Single and combined changes in a nanobody against Tistrella acyl carrier protein: a residue-level account

The target, acyl carrier protein from Tistrella (the sequence may be one domain of it), is: MTTTETWQRAISDWIVENYRRRHGGDPGPVDLDTDIIESRILDSLSIMNFVAFLEELVEREIDIAKIDIENMRTIRRIRDGVLGEVA
The starting nanobody, a VHH of 124 residues, is: QVKLEESGGGSVQTGGSLRLTCAASGRTSRTYAMGWFRQAPGKEREFVSGIRRRRGSTGYADSVKGRFTISRDNAKNTVDLQMNSLKPEDTAIYYCAAQTYVGGFSDESDYDYWGQGTQVTVSS

Acyl carrier proteins carry the growing chain during fatty acid synthesis. The site considered here lies mostly on helices: W14, E17, N18, R21 and R22 on one stretch, and M48, N49, A52, F53, E55, E56 and L57 on another, followed by the loop residues E59, R60 and E61. It therefore combines an aromatic and aliphatic surface with a basic patch (R21, R22) and a strongly acidic one (E55, E56, E59, E61). In the starting nanobody, CDR2 places R52, R54 and R55 against the acidic patch, while CDR3 covers the rest with Y101, V102, G104, D110 and D112. Residues are numbered sequentially along each chain. All structures and outcomes below are computed, and no experiment has tested them. Each mutant is compared with the incumbent, the best design so far, which at first is the starting nanobody.

The first mutant is Y101L, in CDR3. In the incumbent, Y101 packs on the target's W14, E17, N18 and R21 and hydrogen-bonds to N18. The change is predicted to bind worse, and the incumbent stays. The model does not settle on a reliable placement for L101, so its new contacts cannot be read. A likely reason is that leucine offers neither the aromatic ring nor the hydroxyl of tyrosine.

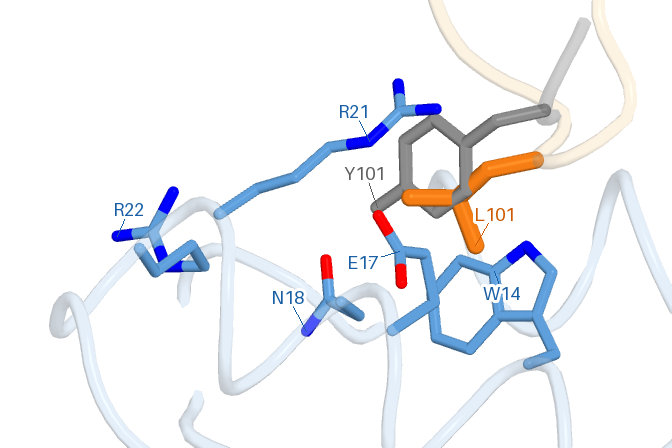
Close-up of Y101L, with the old side chain in gray, the new one in orange and the target's W14, E17, N18, R21 and R22 in blue. Only one of the repeated predictions is pictured each time, with dashes for its possible hydrogen bonds; the discussion ignores those that don't recur across predictions.

The next mutant, G103L, alters a CDR3 glycine that makes only slight contact with the target's N49. The modelled interface deteriorates sharply, and the change is dropped. No dependable pose is available for L103. The large side chain may simply be too bulky for a place where glycine sits close to the target.

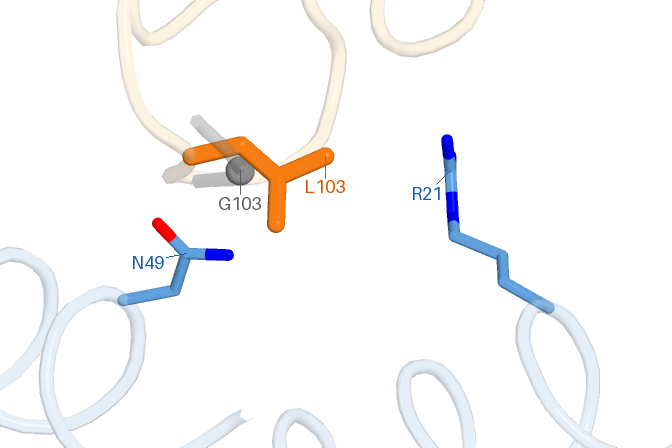
Close-up of G103L, with the target's R21 and N49.

The mutant R55N moves to CDR2. R55 packs on the target's E55, E56, R60 and E61, and its backbone hydrogen-bonds to E56. Asparagine here is predicted to be damaging, though not among the most severe losses, and the incumbent is kept. The modelled position of N55 is too uncertain to list contacts. The inference is one of charge: asparagine is shorter and neutral, and so less suited to a surface rich in glutamate.

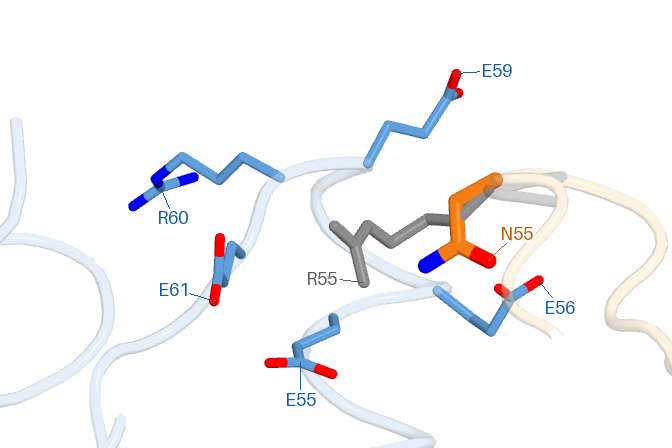
Close-up of R55N, laid onto the earlier design's pose, with the target's E55, E56, E59, R60 and E61.

Y101V returns to the CDR3 tyrosine, which still packs on W14, E17, N18 and R21 and hydrogen-bonds to N18. This mutant is predicted to bind far worse and is not carried forward. Again the pose is not trustworthy enough to describe what V101 touches. Valine is small and aliphatic, so it probably covers much less of this surface than tyrosine does.

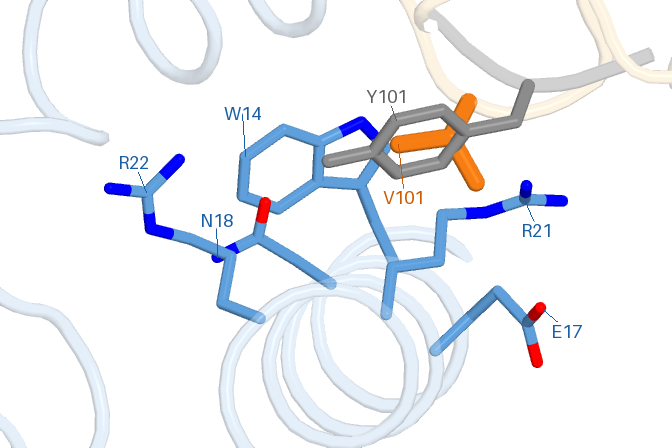
Close-up of Y101V, with the target's W14, E17, N18, R21 and R22.

In Y101F the same tyrosine, with the same four packing partners and the hydrogen bond to N18, loses only its hydroxyl. The mutant is predicted to bind better and becomes the incumbent. F101 keeps the packing on W14, E17, N18 and R21 but gives up the hydrogen bond to N18. The ring therefore seems to matter more than the hydroxyl, perhaps because a polar group is costly to bury beside W14 when its hydrogen bond repays little.

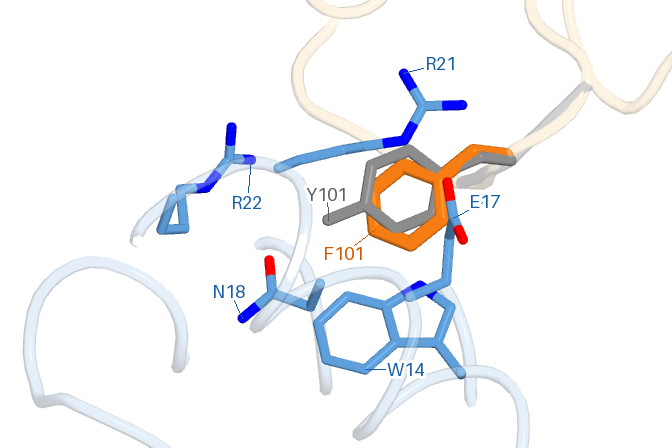
Close-up of Y101F, with the target's W14, E17, N18, R21 and R22.

V102P alters the neighbouring residue. V102 packs on the target's A52 and F53, and its backbone hydrogen-bonds to W14. The modelled interface deteriorates greatly, and F101 with V102 remains the incumbent. P102 retains the backbone hydrogen bond to W14 and packs on W14 and F53, but no longer on A52. Elsewhere R52 gains a salt bridge with E56 and D110 a hydrogen bond to N49, while R54 loses both of its hydrogen bonds to E56 and its packing on E59. Proline's rigidity may disturb the loop, though the mixed contacts do not by themselves account for so large a loss.

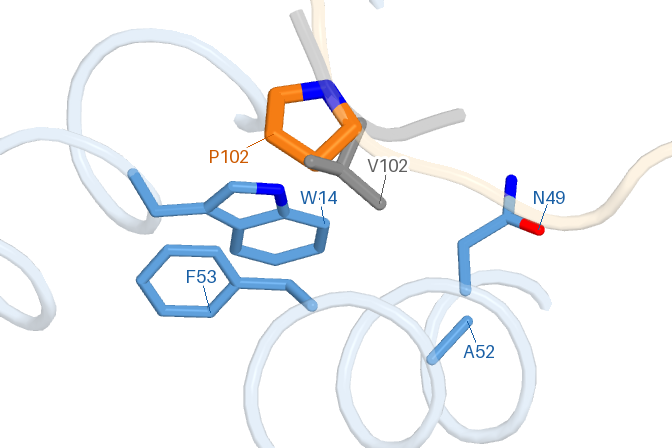
Close-up of V102P, with the target's W14, N49, A52 and F53.

The mutant G104V adds a side chain to a CDR3 glycine whose only listed contact is a backbone hydrogen bond to the target's N49. It is predicted to be advantageous and is carried forward. V104 keeps that hydrogen bond and now packs on M48 and N49. In CDR2, R52 and R55 each gain a salt bridge with E56, while R54 and R55 lose their backbone hydrogen bonds to E56 and R55 no longer packs on R60; D107 gains a hydrogen bond to N49. The plainest inference is that valine gives M48 a nonpolar partner that glycine cannot.

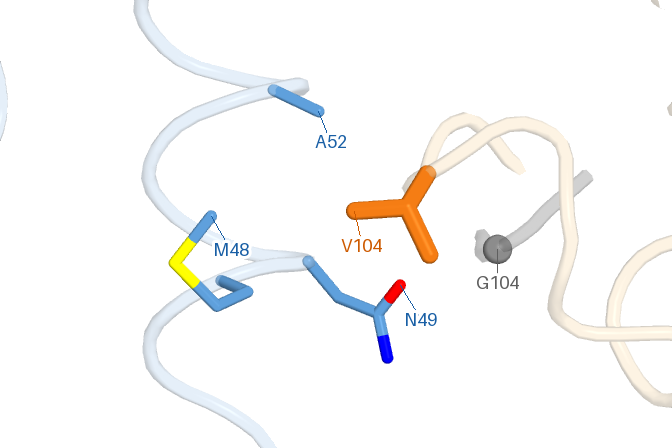
Close-up of G104V, with the target's M48, N49 and A52.

Three changes come together in R52M+D107E+S109D. In the incumbent, R52 packs on the target's E56 and forms a salt bridge with it, D107 forms a salt bridge with R22 and a hydrogen bond to N49, and the backbone of S109 hydrogen-bonds to R21. The combined mutant is predicted to bind far worse, and the incumbent stands. None of the three new residues has a contact pattern that can be relied on. Methionine cannot replace the charge of R52 opposite E56, which is a plausible contribution, but the trio does not show which change is responsible.

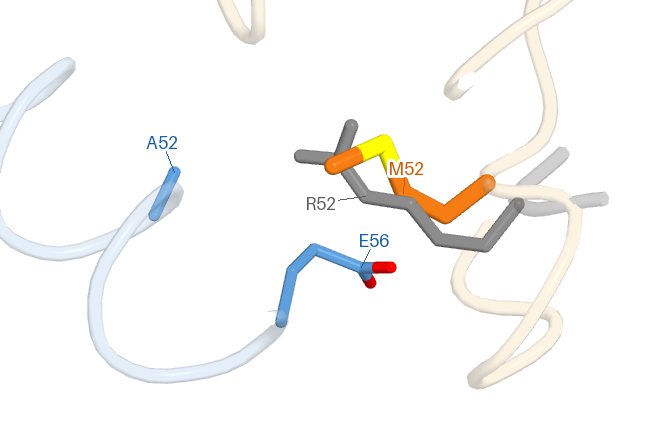
Close-up of R52M, from the triple mutant, with the target's A52 and E56.

R54L replaces another CDR2 arginine, one that packs on the target's E59 and forms a salt bridge with it. This change is predicted to be severely damaging and is set aside. The model gives no firm placement for L54. Leucine is nonpolar and uncharged, so it cannot answer the negative charge of E59.

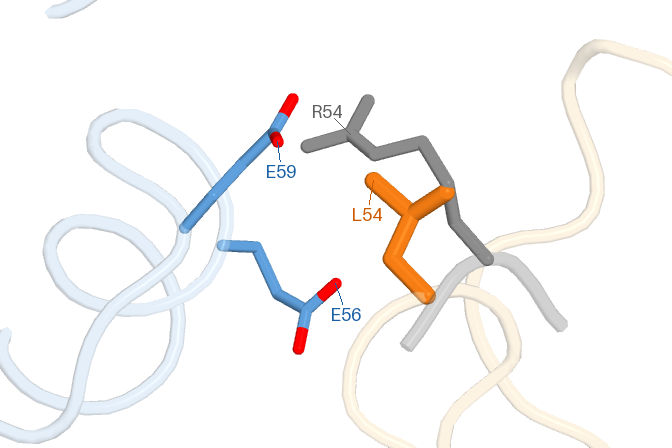
Close-up of R54L, with the target's E56 and E59.

R55K is a milder substitution, since the positive charge remains. In the incumbent, R55 packs on the target's E55 and E59 and forms a salt bridge with E56. The lysine mutant is nevertheless predicted to bind worse, so R55 is retained. K55 makes only marginal contact with E59, and R52 loses both its packing on E56 and its salt bridge there. Charge alone appears insufficient at this position; arginine's larger, flatter charged group may be better able to engage several glutamates.

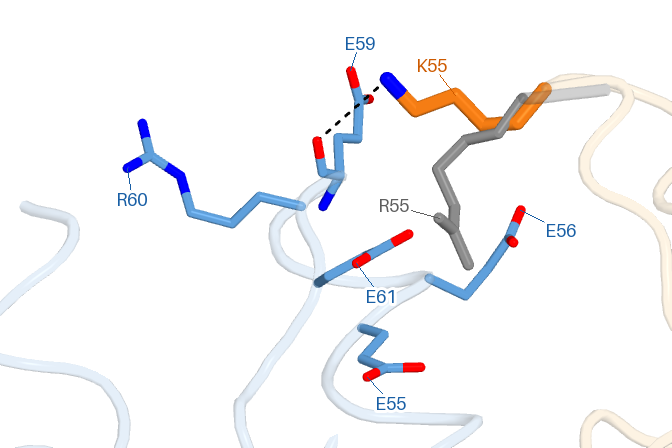
Close-up of R55K, with the target's E55, E56, E59, R60 and E61.

With F101L, leucine is placed at position 101 again, this time in place of the phenylalanine that packs on W14, E17, N18 and R21. The modelled interface becomes worse, and F101 stays. L101 packs on the same four target residues. T100 gains a hydrogen bond to R21, V102 packs on A52 and D110 hydrogen-bonds to N49, whereas D107 loses its hydrogen bond to N49 and S109 its backbone hydrogen bond to R21. These exchanges do not clearly explain the result; the loss of the aromatic ring next to W14 is the likeliest reason.

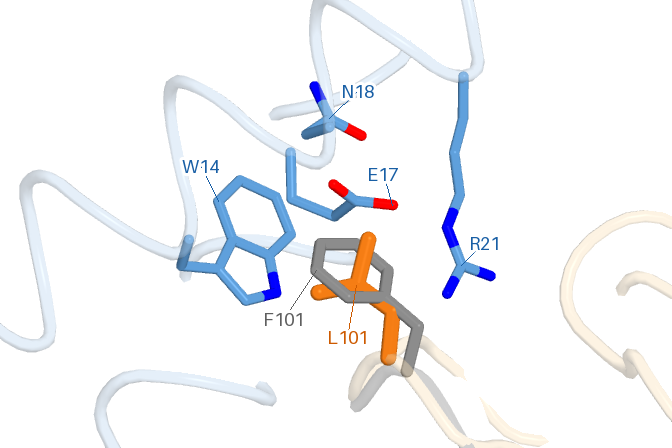
Close-up of F101L, with the target's W14, E17, N18 and R21.

R54N tests a polar but neutral residue where R54 packs on the target's E59 and forms a salt bridge with it. The mutant is predicted to bind worse, and the incumbent is unchanged. N54 has no lasting contact with the target. This fits a need for positive charge opposite E59, which polarity alone does not meet.

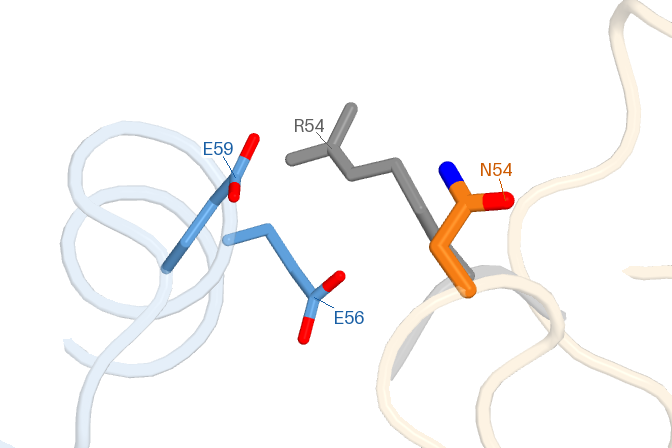
Close-up of R54N, with the target's E56 and E59.

T31I+G103A+S109E joins a CDR1 change to two in CDR3. T31 has no stable contact with the target, G103 lightly touches N49 and A52, and the backbone of S109 hydrogen-bonds to R21. The combination is predicted to bind better and becomes the incumbent. I31 still makes no stable contact, A103 packs on N49, and E109 loses the contact that S109 had. V102 also packs on A52, while D107 loses its hydrogen bond to N49. The small nonpolar methyl group of A103 may help, but the three changes are not separated, and none can be credited alone.

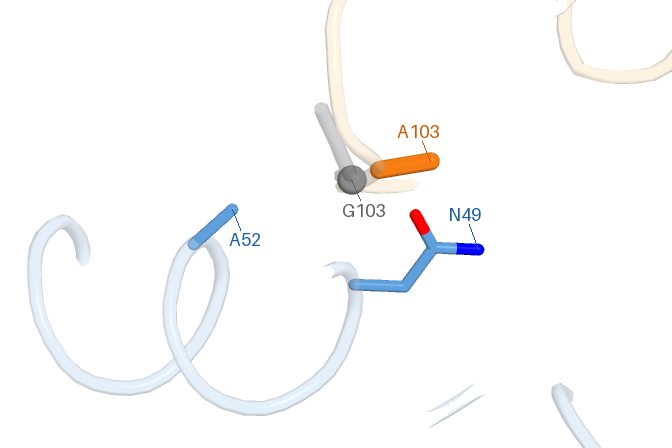
Close-up of G103A, from the triple mutant, with the target's N49 and A52.

In R52K, a CDR2 arginine that packs on the target's E56 and forms a salt bridge with it becomes lysine. The change is predicted to be unfavourable, and R52 is kept. K52 preserves both the packing and the salt bridge, but the neighbouring R55 no longer packs on E56. The direct contacts at position 52 therefore do not explain the loss; arginine's greater capacity for hydrogen bonding is one possible factor.

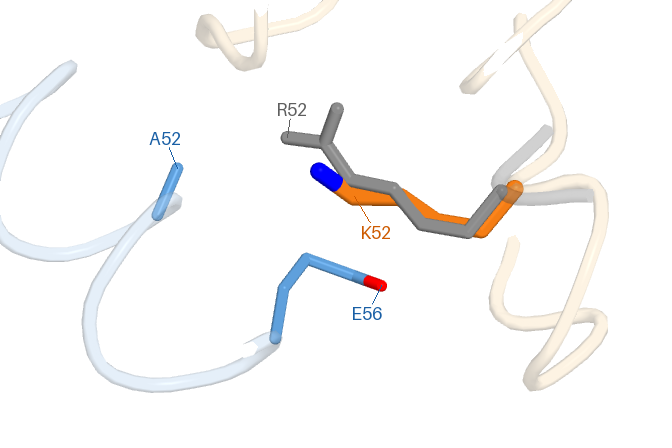
Close-up of R52K, with the target's A52 and E56.

The mutant F101M offers a long, flexible, nonpolar side chain in place of the ring that packs on W14, E17, N18 and R21. It is predicted to bind worse, and the incumbent remains. M101 touches the same four target residues, so the listed contacts give no explanation. As with leucine, the missing aromatic character is the simplest inference.

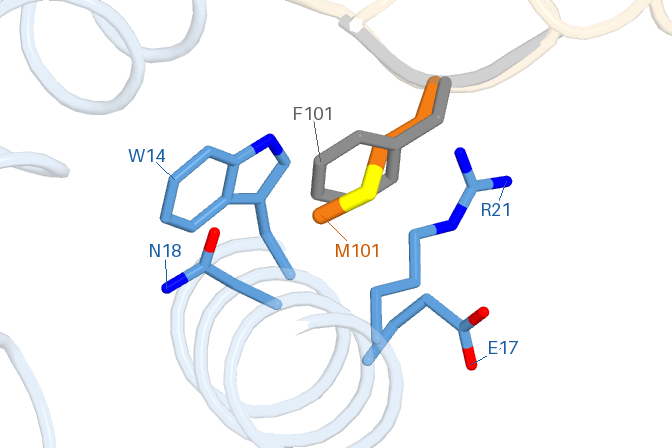
Close-up of F101M, with the target's W14, E17, N18 and R21.

R52H+V102W+D112Y spans both loops. R52 packs on the target's E56 and forms a salt bridge with it; V102 packs on A52, F53 and E56, with a backbone hydrogen bond to W14; D112 forms a salt bridge with R21. Together the changes are predicted to be highly damaging, and none is adopted. The interface is not modelled with enough certainty to assign new contacts. D112Y removes a negative charge facing R21, which may contribute, but the share of each change is unknown.

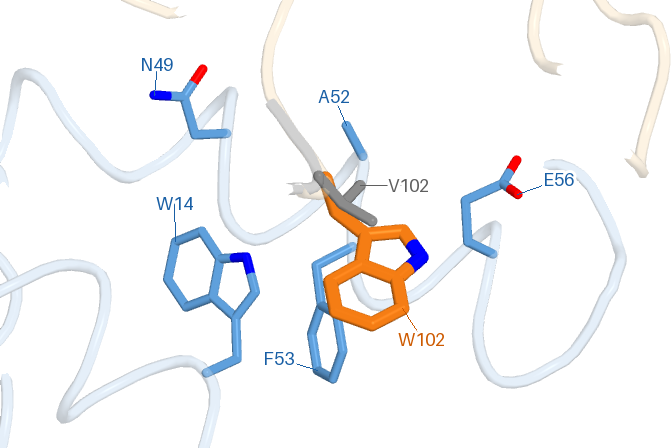
Close-up of V102W, from the triple mutant, laid onto the earlier design's pose, with the target's W14, N49, A52, F53 and E56.

R55K appears a second time, now on the newer incumbent, where R55 packs on E55, E56 and E59 and forms a salt bridge with E56. Once more the mutant is predicted to bind worse, and arginine stays. K55 packs only on E59, and R52 again loses its packing on E56 and its salt bridge. The repeat supports the earlier inference that lysine's charge does not substitute for arginine's broader reach among the glutamates.

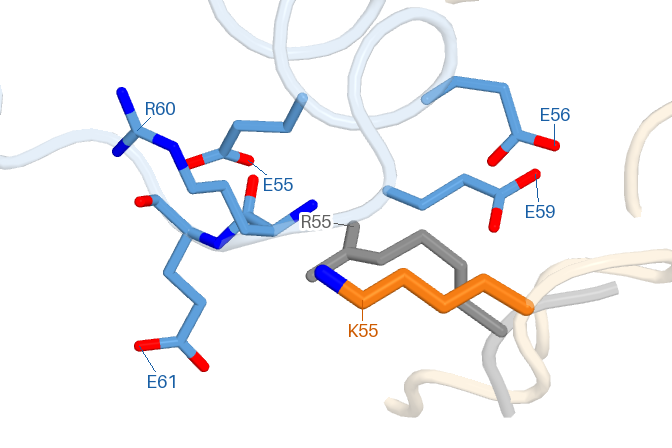
Close-up of R55K on the newer incumbent, with the target's E55, E56, E59, R60 and E61.

F101T puts a small, polar residue where F101 packs on W14, E17, N18 and R21. The modelled interface deteriorates severely, and the change is rejected. T101 packs on R21 alone. Threonine is probably too small and too polar to cover the surface around W14.

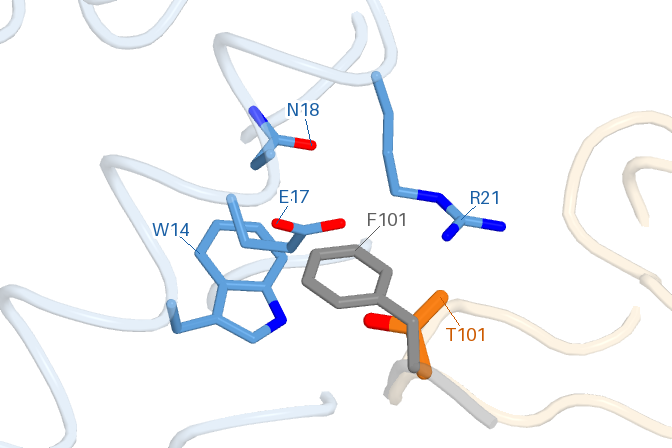
Close-up of F101T, with the target's W14, E17, N18 and R21.

The overall best design is thus the incumbent carrying Y101F+G104V+T31I+G103A+S109E, which is predicted to bind far better than the starting nanobody, with moderate confidence in its modelled interface. Its sequence is: QVKLEESGGGSVQTGGSLRLTCAASGRTSRIYAMGWFRQAPGKEREFVSGIRRRRGSTGYADSVKGRFTISRDNAKNTVDLQMNSLKPEDTAIYYCAAQTFVAVFSDEEDYDYWGQGTQVTVSS

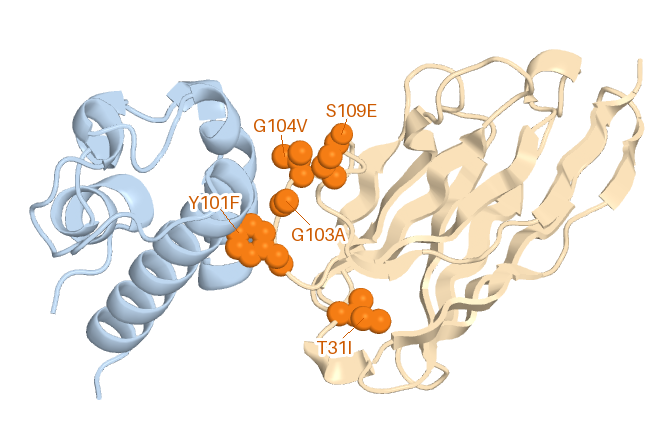
The whole final complex, with the target in pale blue, the binder in pale orange and the side chains that differ from the start as orange spheres.

Taken together, the predictions favor a binder that meets this target with two distinct surfaces. CDR2 supplies positive charge to the acidic patch: R52 pairs with E56, R54 with E59, and R55 with E56 while packing on E55 and E59. All three positions favor arginine. Lysine is predicted to be worse at 52 and 55, and neutral residues are worse at 54 and 55, so charge is needed but is not always enough.

CDR3 supplies the nonpolar contacts. Position 101 favors an aromatic side chain against W14, E17, N18 and R21, with phenylalanine ahead of tyrosine; leucine, valine, methionine and threonine all fall short. Position 102 suits valine, which packs on A52, F53 and E56; proline is strongly disfavored, and tryptophan has been seen only within a damaging trio. Position 104 favors valine, which packs on M48 and N49 beyond what glycine offers. Position 103 appears to need a small residue: leucine is very damaging, while alanine is accepted, though only as part of a favorable trio.

The acids D110 and D112 form salt bridges with R22 and R21 in the final model, and keeping negative charge there is sensible, although neither has been changed alone. The separate effects of T31I and S109E remain unknown. What the predictions advise against is neutralising the CDR2 arginines, replacing the ring at 101 with an aliphatic or small polar group, and placing bulk at 103 or proline at 102.